The target was the sulfurtransferase complex subunit TusB from Gammaproteobacteria.

Target sequence: MNTLHLLNKSPFLGNTFDTVLAFIHEHDGILLTGDAVYALQPNTVFLMKIKQLPVTIYALNEDMTARAIDSTSHDIKIVDYSAFVRLCTEYKKVVTWS

Starting nanobody (VHH), numbered sequentially along the chain shown: QVQLQESGGGLVQAGGSLRLSCAASGSTSGIFLMGWYRQAPGKQRELVAVIFNGRISYADSVKGRFTISRDNAKNTVYLQMDSLRPEDTAVYYCNALQNGAEVEVYWGQGTQVTVSS

Modelled complex:
Amino acid sequence: MNTLHLLNKSPFLGNTFDTVLAFIHEHDGILLTGDAVYALQPNTVFLMKIKQLPVTIYALNEDMTARAIDSTSHDIKIVDYSAFVRLCTEYKKVVTWS
Amino acid sequence: QVQLQESGGGLVQAGGSLRLSCAASGSTSGIFLMGWYRQAPGKQRELVAVIFNGRISYADSVKGRFTISRDNAKNTVYLQMDSLRPEDTAVYYCNALQNGAEVEVYWGQGTQVTVSS
């Protein structure tokens, strides 16, 4: 089961992030766009949760740059728009969460 | 369900210009990304340009020569291609992503662009 989960809302607003974690399966991917990239800020509980997942984590570079988030880890794949669109065509299913 | 129809392809001399159009029809509510790919003979399909919620990205090979734009009222995306080169010869495909219960991916059938030297 290869689903790409697109997140675009801040993890600090509501419980969508925890809901996504409940539906995630091995071999899924998470693509952080928009305010969801705030999950990558240091010392957040969300960063700790993300790094424990058995899935691939992607973040859109343009959204990170726009929000002055430059913290990176070898476990987080930073992607540009070309890679973002490619990922949406390569995963079997793509789902947005808001 | 969305149908994508490309138009505006053709034969043009090197240095010339062409404008491609891609009209989205059907149930078009929720389209959040539209873009252009191209495929030359013997090569893999490559992304040319994309609009994602008003934000634009280009392949390095076309930056400064191609301009993508979108008429949201008509759900139509355009690719203005200036300073064309023989290397731009390809079939150009329109792509759209639509939000719903799941994201749906749509492709047009393609339009041929041929740039002669």

Every structure, contact and ranking below came from a prediction model's reading of the interface; none was measured at the bench.

## Mutant 1: N53R/S57E

Two CDR2 substitutions, N53R and S57E, gave a mutant that was superior by the score to the starting design, and both were carried forward. N53 had made no steady contact with the target, whereas R53 was modelled with a hydrogen bond to target N8, in a loop. Position 57 changed less: E57 rested against target Y81, a helix residue, as S57 had. The longer, polar arginine probably helped by reaching a loop that asparagine had not used, although the pair was never separated.

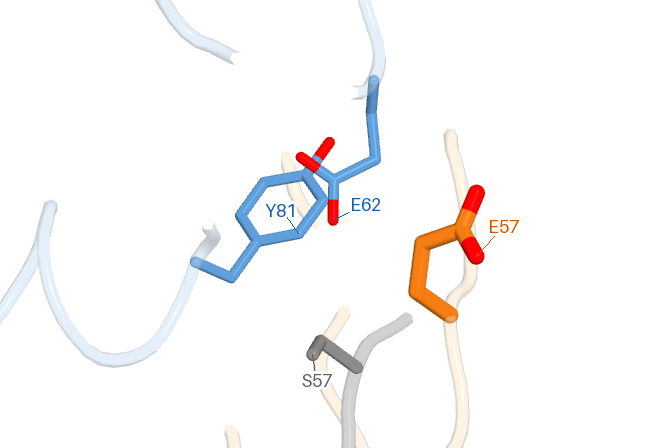
Close-up of S57E beside target residues E62 and Y81, with the old side chain in gray, the new one in orange and the target's residues in blue. Dashes in these pictures mark polar contacts in a single prediction; the discussion ignores those that don't recur across predictions.

## Mutant 2: F32V/L97I

With F32V in CDR1 and L97I in CDR3, the mutant was far inferior by the score, and the running best stayed as it was. F32 had only grazed target L6 and F84, while L97 had sat against target F84 and C88 on the helix. The model offered no trustworthy placement for V32 or I97, so their contacts could not be read. Both substitutions kept a hydrophobic side chain, which suggests that hydrophobicity alone was not enough and that size or shape mattered too.

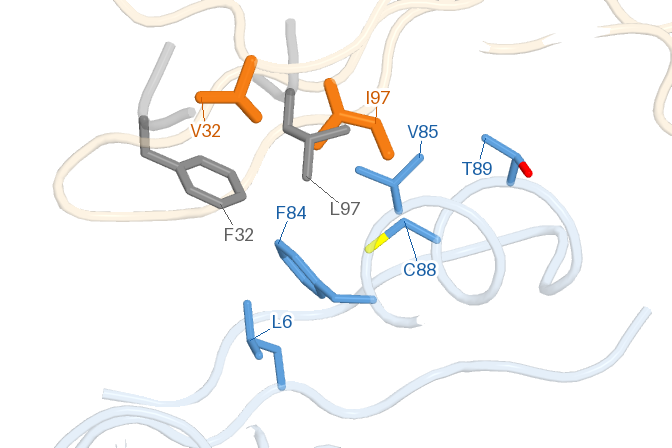
Close-up of L97I and F32V with target residues L6, F84, V85, C88 and T89.

## Mutant 3: V103A/V105T

V103A and V105T, both in CDR3, produced a mutant far inferior by the score; neither was kept. In the running best, V103 paired backbone to backbone with target V94, on a strand, and its side chain lay against the same residue. V105 was buried against C88 and T89 of the target helix. The mutant's pose could not be relied on. A likely reason is lost hydrophobic contact, since alanine is smaller than valine and threonine is more polar.

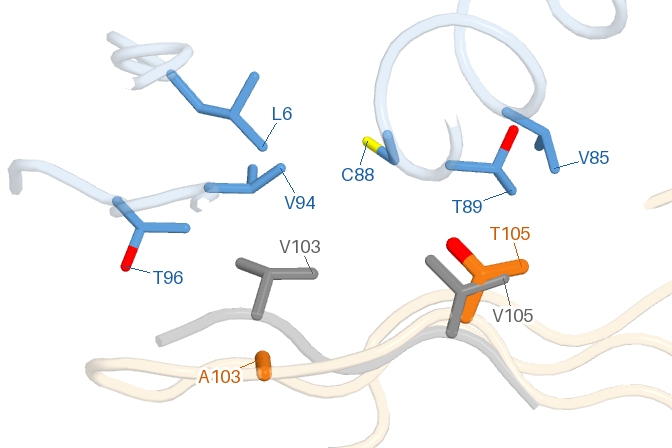
Close-up of V103A and V105T, with the mutant laid onto the earlier design's pose, near target residues L6, V85, C88, T89, V94 and T96.

## Mutant 4: A101Q/V105L

A101Q was joined to V105L, again in CDR3, and the result was inferior by the score, though not by the widest margin. The running best was retained. A101 had made only marginal contact with target V95, while V105 had nestled against target C88 and T89. Neither Q101 nor L105 was placed with confidence. Both new side chains are larger than the old ones, so crowding is a plausible cause, but the contacts do not show it directly.

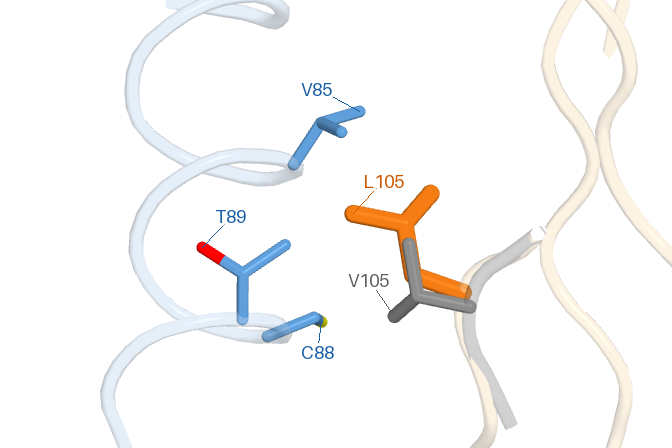
Close-up of V105L, with the mutant laid onto the earlier design's pose, near target residues V85, C88 and T89.

## Mutant 5: V50L/F52Y

Substituting V50L and F52Y together in CDR2 left the mutant inferior by the score, so the running best did not change. Here the pose was readable. L50 still touched target Y81, as V50 had. Y52 kept its contacts with target Y81 and F84 but lost the one F52 had made with target L60. Elsewhere, the binder's L97 came away from target F84. These modest losses of hydrophobic contact may account for the drop, without showing which substitution was responsible.

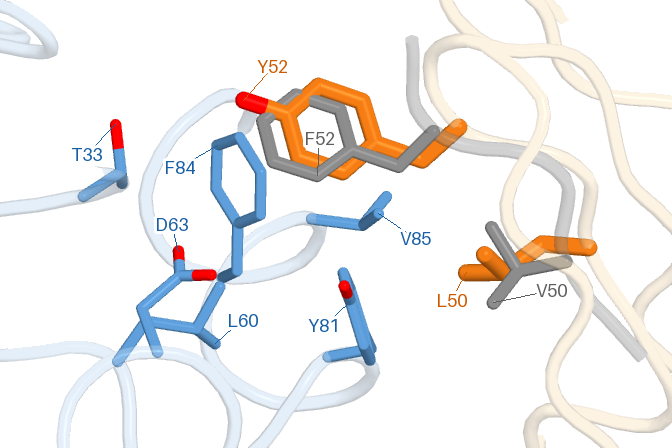
Close-up of F52Y and V50L with target residues T33, L60, D63, Y81, F84 and V85.

## Mutant 6: V50K/R53Y

The mutant carrying V50K and R53Y, both in CDR2, was far inferior by the score and was set aside. V50 had lain against target Y81, and R53 had formed a hydrogen bond with target N8. No dependable pose emerged for K50 or Y53. One probable difficulty was the positive charge that lysine brought to a position where a small hydrophobic residue had met an aromatic ring.

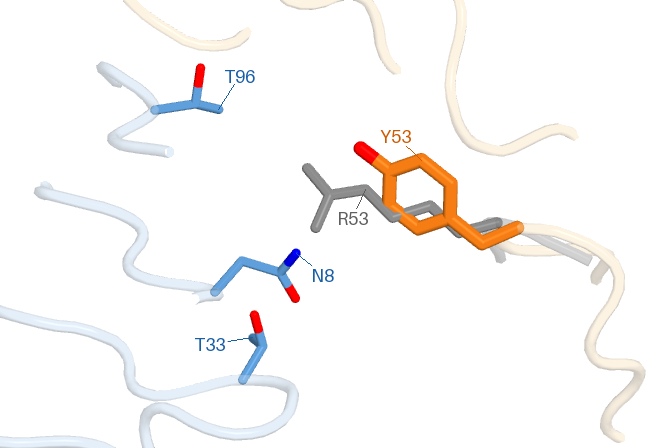
Close-up of R53Y, with the mutant laid onto the earlier design's pose, near target residues N8, T33 and T96.

## Mutant 7: L33F/R55Y

L33F in CDR1 and R55Y in CDR2 made a mutant that was far inferior by the score; the running best stood. L33 had filled space against target F84 and V85. R55 had formed a salt bridge with target D63, despite having the like-charged target R67 close by. The predicted pose of the mutant was too uncertain to interpret. Tyrosine carries no charge and could not have preserved that salt bridge, which probably contributed to the fall.

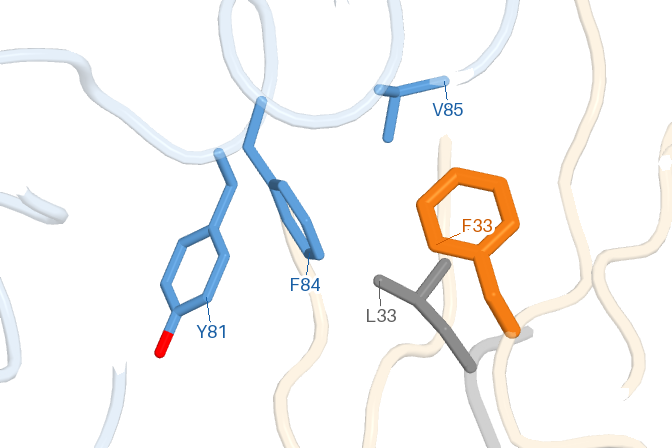
Close-up of L33F with target residues Y81, F84 and V85.

## Mutant 8: F32Y/E102V

When F32Y in CDR1 was combined with E102V in CDR3, the mutant proved far inferior by the score, and neither substitution was adopted. F32 was still only skimming target L6 and F84. E102 had lain along target K93, a strand residue with which it had formed a salt bridge in the starting design. The new side chains had no reliable placement. Valine is shorter than glutamate and uncharged, so it probably had less to offer K93.

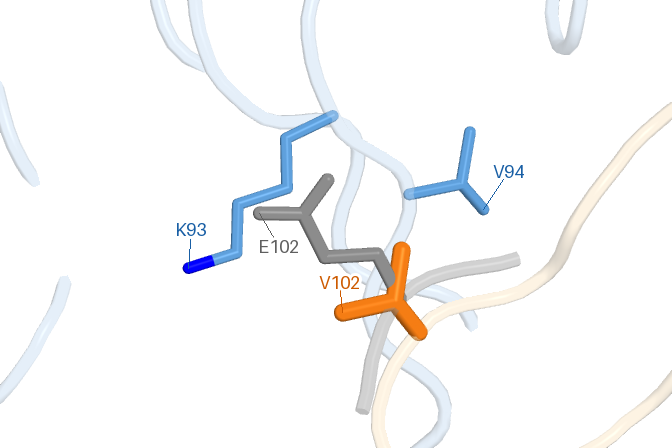
Close-up of E102V with target residues K93 and V94.

## Mutant 9: E57T/E102Y

E57T in CDR2 and E102Y in CDR3 gave a mutant far superior by the score, and it became the running best. T57 touched target E62 as well as Y81, where E57 had touched Y81 alone. Y102 spread over target K93, V94 and V95, where E102 had met only K93. Binder L33 also gained contact with target Y81, and binder N95 with target V85. The broad aromatic side chain of Y102 probably suited this strand, though the two substitutions were not tested apart.

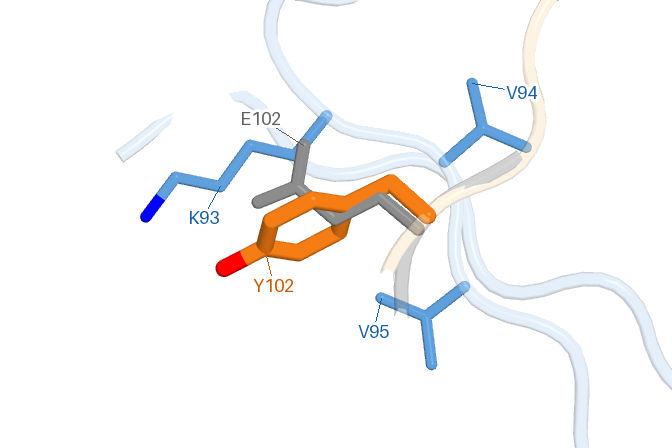
Close-up of E102Y with target residues K93, V94 and V95.

## Mutant 10: V50Q/F52V

V50Q and F52V, two CDR2 substitutions, yielded a mutant far inferior by the score, leaving the running best in place. V50 had continued to rest on target Y81. F52 had covered a wider patch, made up of target T33, L60, Y81 and F84. With the mutant's pose unresolved, no replacement contacts could be assigned. Valine is much smaller than phenylalanine and has no ring, so it probably could not cover that patch.

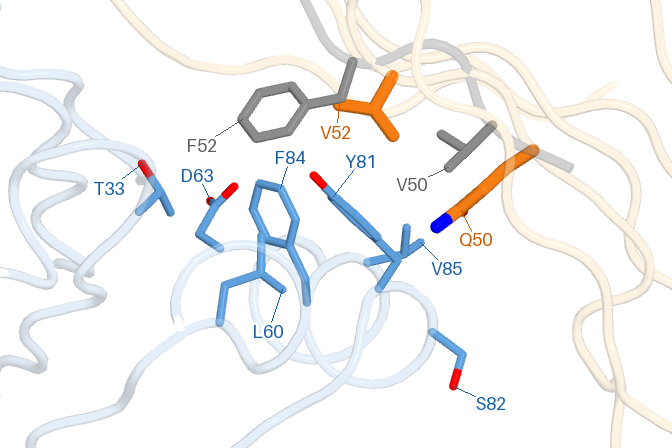
Close-up of F52V and V50Q with target residues T33, L60, D63, Y81, S82, F84 and V85.

## Mutant 11: F52Y/N99S

F52Y in CDR2, now paired with N99S in CDR3, was superior by the score, and both substitutions entered the running best. Y52 gave up target L60 but gained a hydrogen bond to target T33, while staying against T33, Y81 and F84. N99 had been hydrogen-bonded to target T96, which S99 scarcely reached; binder R53 now formed a hydrogen bond to T96 instead. Binder F32 settled against target L6, and V103 extended its contact to T96. Tyrosine probably helped by adding polarity while keeping an aromatic ring. F52Y had been part of an inferior mutant before, with V50L and in an earlier background, so its value may depend on its surroundings.

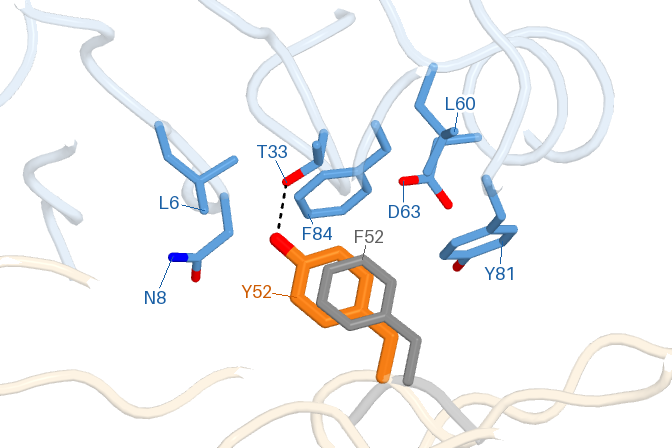
Close-up of F52Y with target residues L6, N8, T33, L60, D63, Y81 and F84.

## Mutant 12: Y52M/Y102F

The Y52M and Y102F pair, in CDR2 and CDR3, was far inferior by the score and was not carried forward. M52 kept contact with target Y81 and F84 but lost T33 altogether, including the hydrogen bond. F102 still lay against target K93 and V95, but no longer V94. Three other binder contacts disappeared: F32 with target L6, the hydrogen bond from R53 to target T96, and N95 with target V85. Methionine has neither an aromatic ring nor a hydroxyl, which probably explains part of the loss.

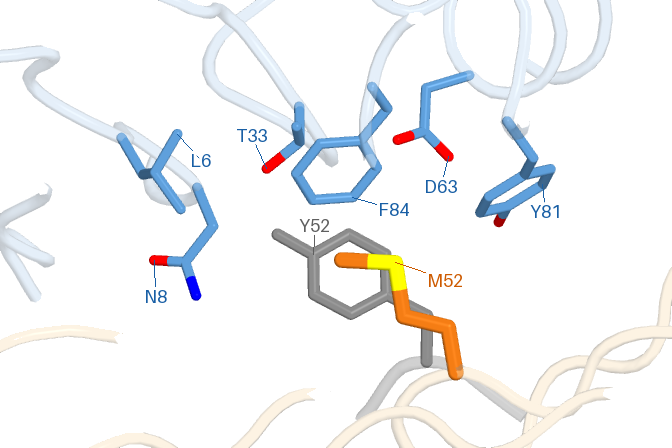
Close-up of Y52M with target residues L6, N8, T33, D63, Y81 and F84.

## Mutant 13: Y102M/V103N

Far inferior by the score was the outcome for Y102M with V103N, neighbors in CDR3, and the running best was unchanged. Y102 had covered target K93, V94 and V95; M102 made only slight contact with target K92. V103 had contributed a backbone pairing with target V94 and contact with V94 and T96, whereas N103 held nothing steadily. Binder F32 moved onto target F84, V94 and T96, but R53 lost its hydrogen bond to T96 and N95 its contact with V85. Polar asparagine was probably a poor substitute for valine beside V94.

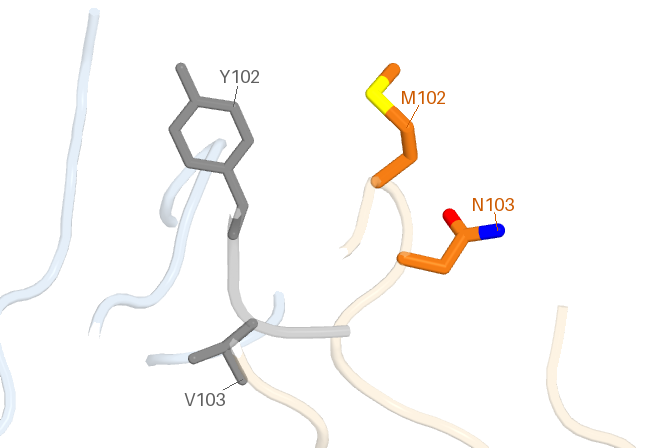
Close-up of Y102M and V103N, with the old binder laid onto the new pose and no target residue close enough to be drawn.

## Mutant 14: F32Y/Y102F

F32Y in CDR1 and Y102F in CDR3 together were far inferior by the score, so the running best was kept. F32 had been in contact with target L6, and Y102 with target K93, V94 and V95. The mutant had no pose firm enough to supply new contacts. Each substitution only added or removed a hydroxyl on an aromatic ring, and the contacts do not explain why so small a change was predicted to cost so much.

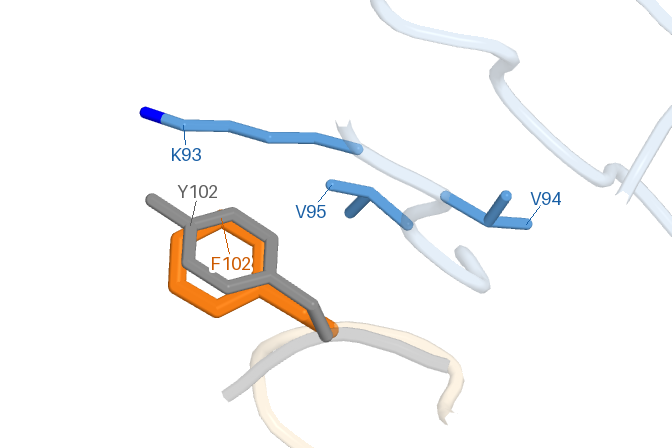
Close-up of Y102F with target residues K93, V94 and V95.

## Mutant 15: Y52Q/T57W

Two CDR2 substitutions, Y52Q and T57W, resulted in a mutant far inferior by the score, and neither was retained. Y52 had combined a hydrogen bond to target T33 with contacts to T33, Y81 and F84. T57 had fitted against target E62 and Y81. Where Q52 and W57 would sit remained unclear. Glutamine is polar but not aromatic, so it probably could not replace the tyrosine's contact with Y81 and F84.

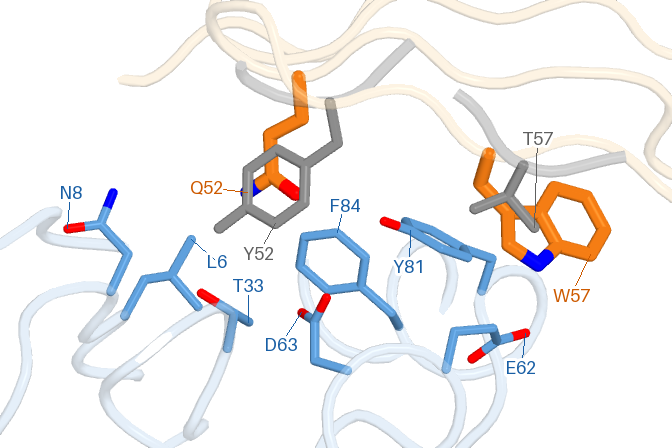
Close-up of Y52Q and T57W with target residues L6, N8, T33, E62, D63, Y81 and F84.

## Mutant 16: F32Y/L97F

The combination of F32Y in CDR1 and L97F in CDR3 was far inferior by the score; the running best remained. F32 had touched target L6, and L97 had been lodged against target F84 and V85 on the helix. The model could not settle on a pose for the mutant. Phenylalanine is bulkier than leucine, and the space at position 97 may not have accommodated it.

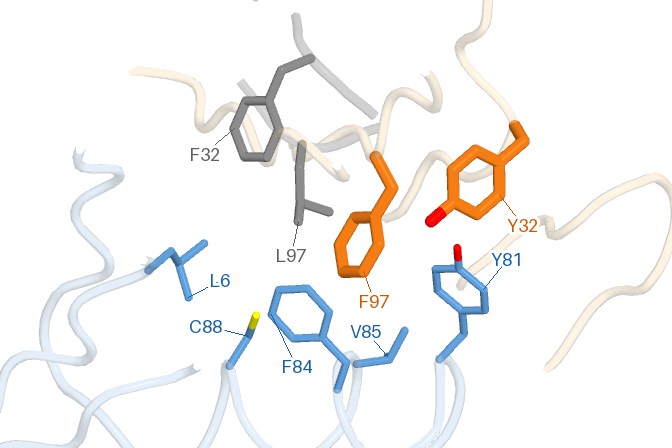
Close-up of L97F and F32Y with target residues L6, Y81, F84, V85 and C88.

## Mutant 17: R53K/V103F

R53K in CDR2 and V103F in CDR3 formed a mutant far inferior by the score, and the running best was again retained. R53 had lain against target N8 and formed a hydrogen bond with target T96. V103 had kept its backbone pairing with target V94 and its side-chain contacts with V94 and T96. The prediction gave no secure position for K53 or F103. Lysine preserved the positive charge, so the much larger phenylalanine may have been the more disruptive change, but this was not isolated.

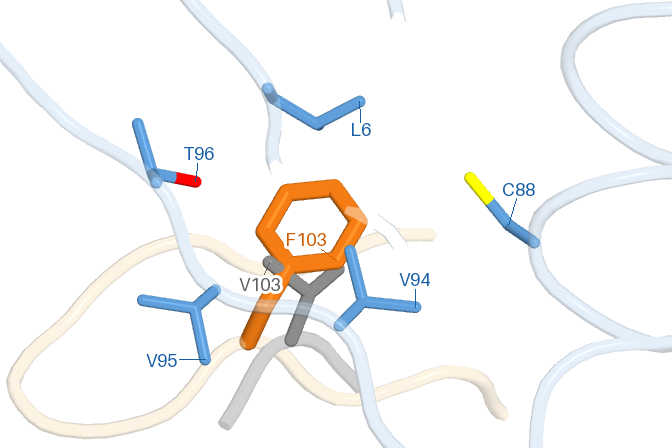
Close-up of V103F with target residues L6, C88, V94, V95 and T96.

## Final design

The overall best was mutant 11, which differed from the starting design by F52Y, N53R, S57T, N99S and E102Y. It was far superior to the start by the score, and its interface was predicted with confidence.

Final sequence: QVQLQESGGGLVQAGGSLRLSCAASGSTSGIFLMGWYRQAPGKQRELVAVIYRGRITYADSVKGRFTISRDNAKNTVYLQMDSLRPEDTAVYYCNALQSGAYVEVYWGQGTQVTVSS

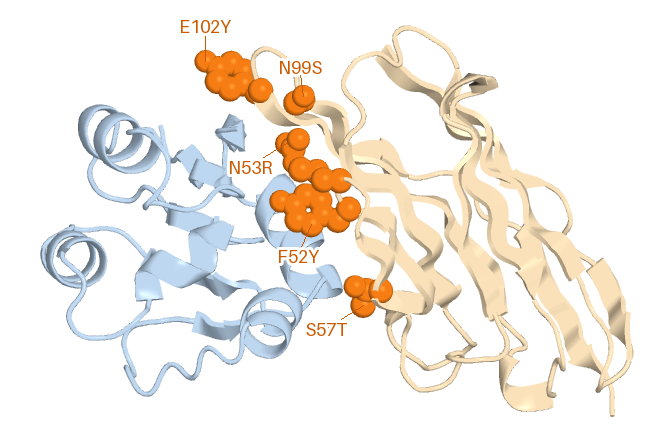
The whole final complex, with the target in pale blue, the binder in pale orange and the side chains that differ from the start as orange spheres.

## What this target wants from a binder

Every mutant carried two substitutions, so these lessons describe what the predictions favor, not proven effects of single residues.

Against the target helix around Y81, F84, V85 and C88, the predictions favor compact hydrophobic side chains: L33, V50, L97 and V105. Every replacement tried there, whether larger, more polar or merely reshaped, belonged to an inferior mutant. Position 52 favors an aromatic residue. Tyrosine, which also reached T33, was in the final design, though it had fared poorly beside L50; valine, methionine and glutamine all appeared in far inferior mutants.

Along the target strand from K93 to T96, the predictions favor tyrosine at 102 and valine at 103. Glutamate at 102 was workable but was surpassed in a pair with E57T, while valine, phenylalanine and methionine accompanied large losses. At 103, alanine, asparagine and phenylalanine did too.

Arginine is favored at 53, near N8 and T96, and at 55, opposite the acidic D63. Small T57 fits beside E62 and Y81, whereas tryptophan there was part of a far inferior mutant. F32 is best left alone: tyrosine failed to improve the design in three different pairings, and valine in one, for reasons the contacts leave unclear.

The main things to avoid are polar or charged residues at the hydrophobic positions, extra bulk at 97, 103 and 105, and loss of the aromatic ring at 52.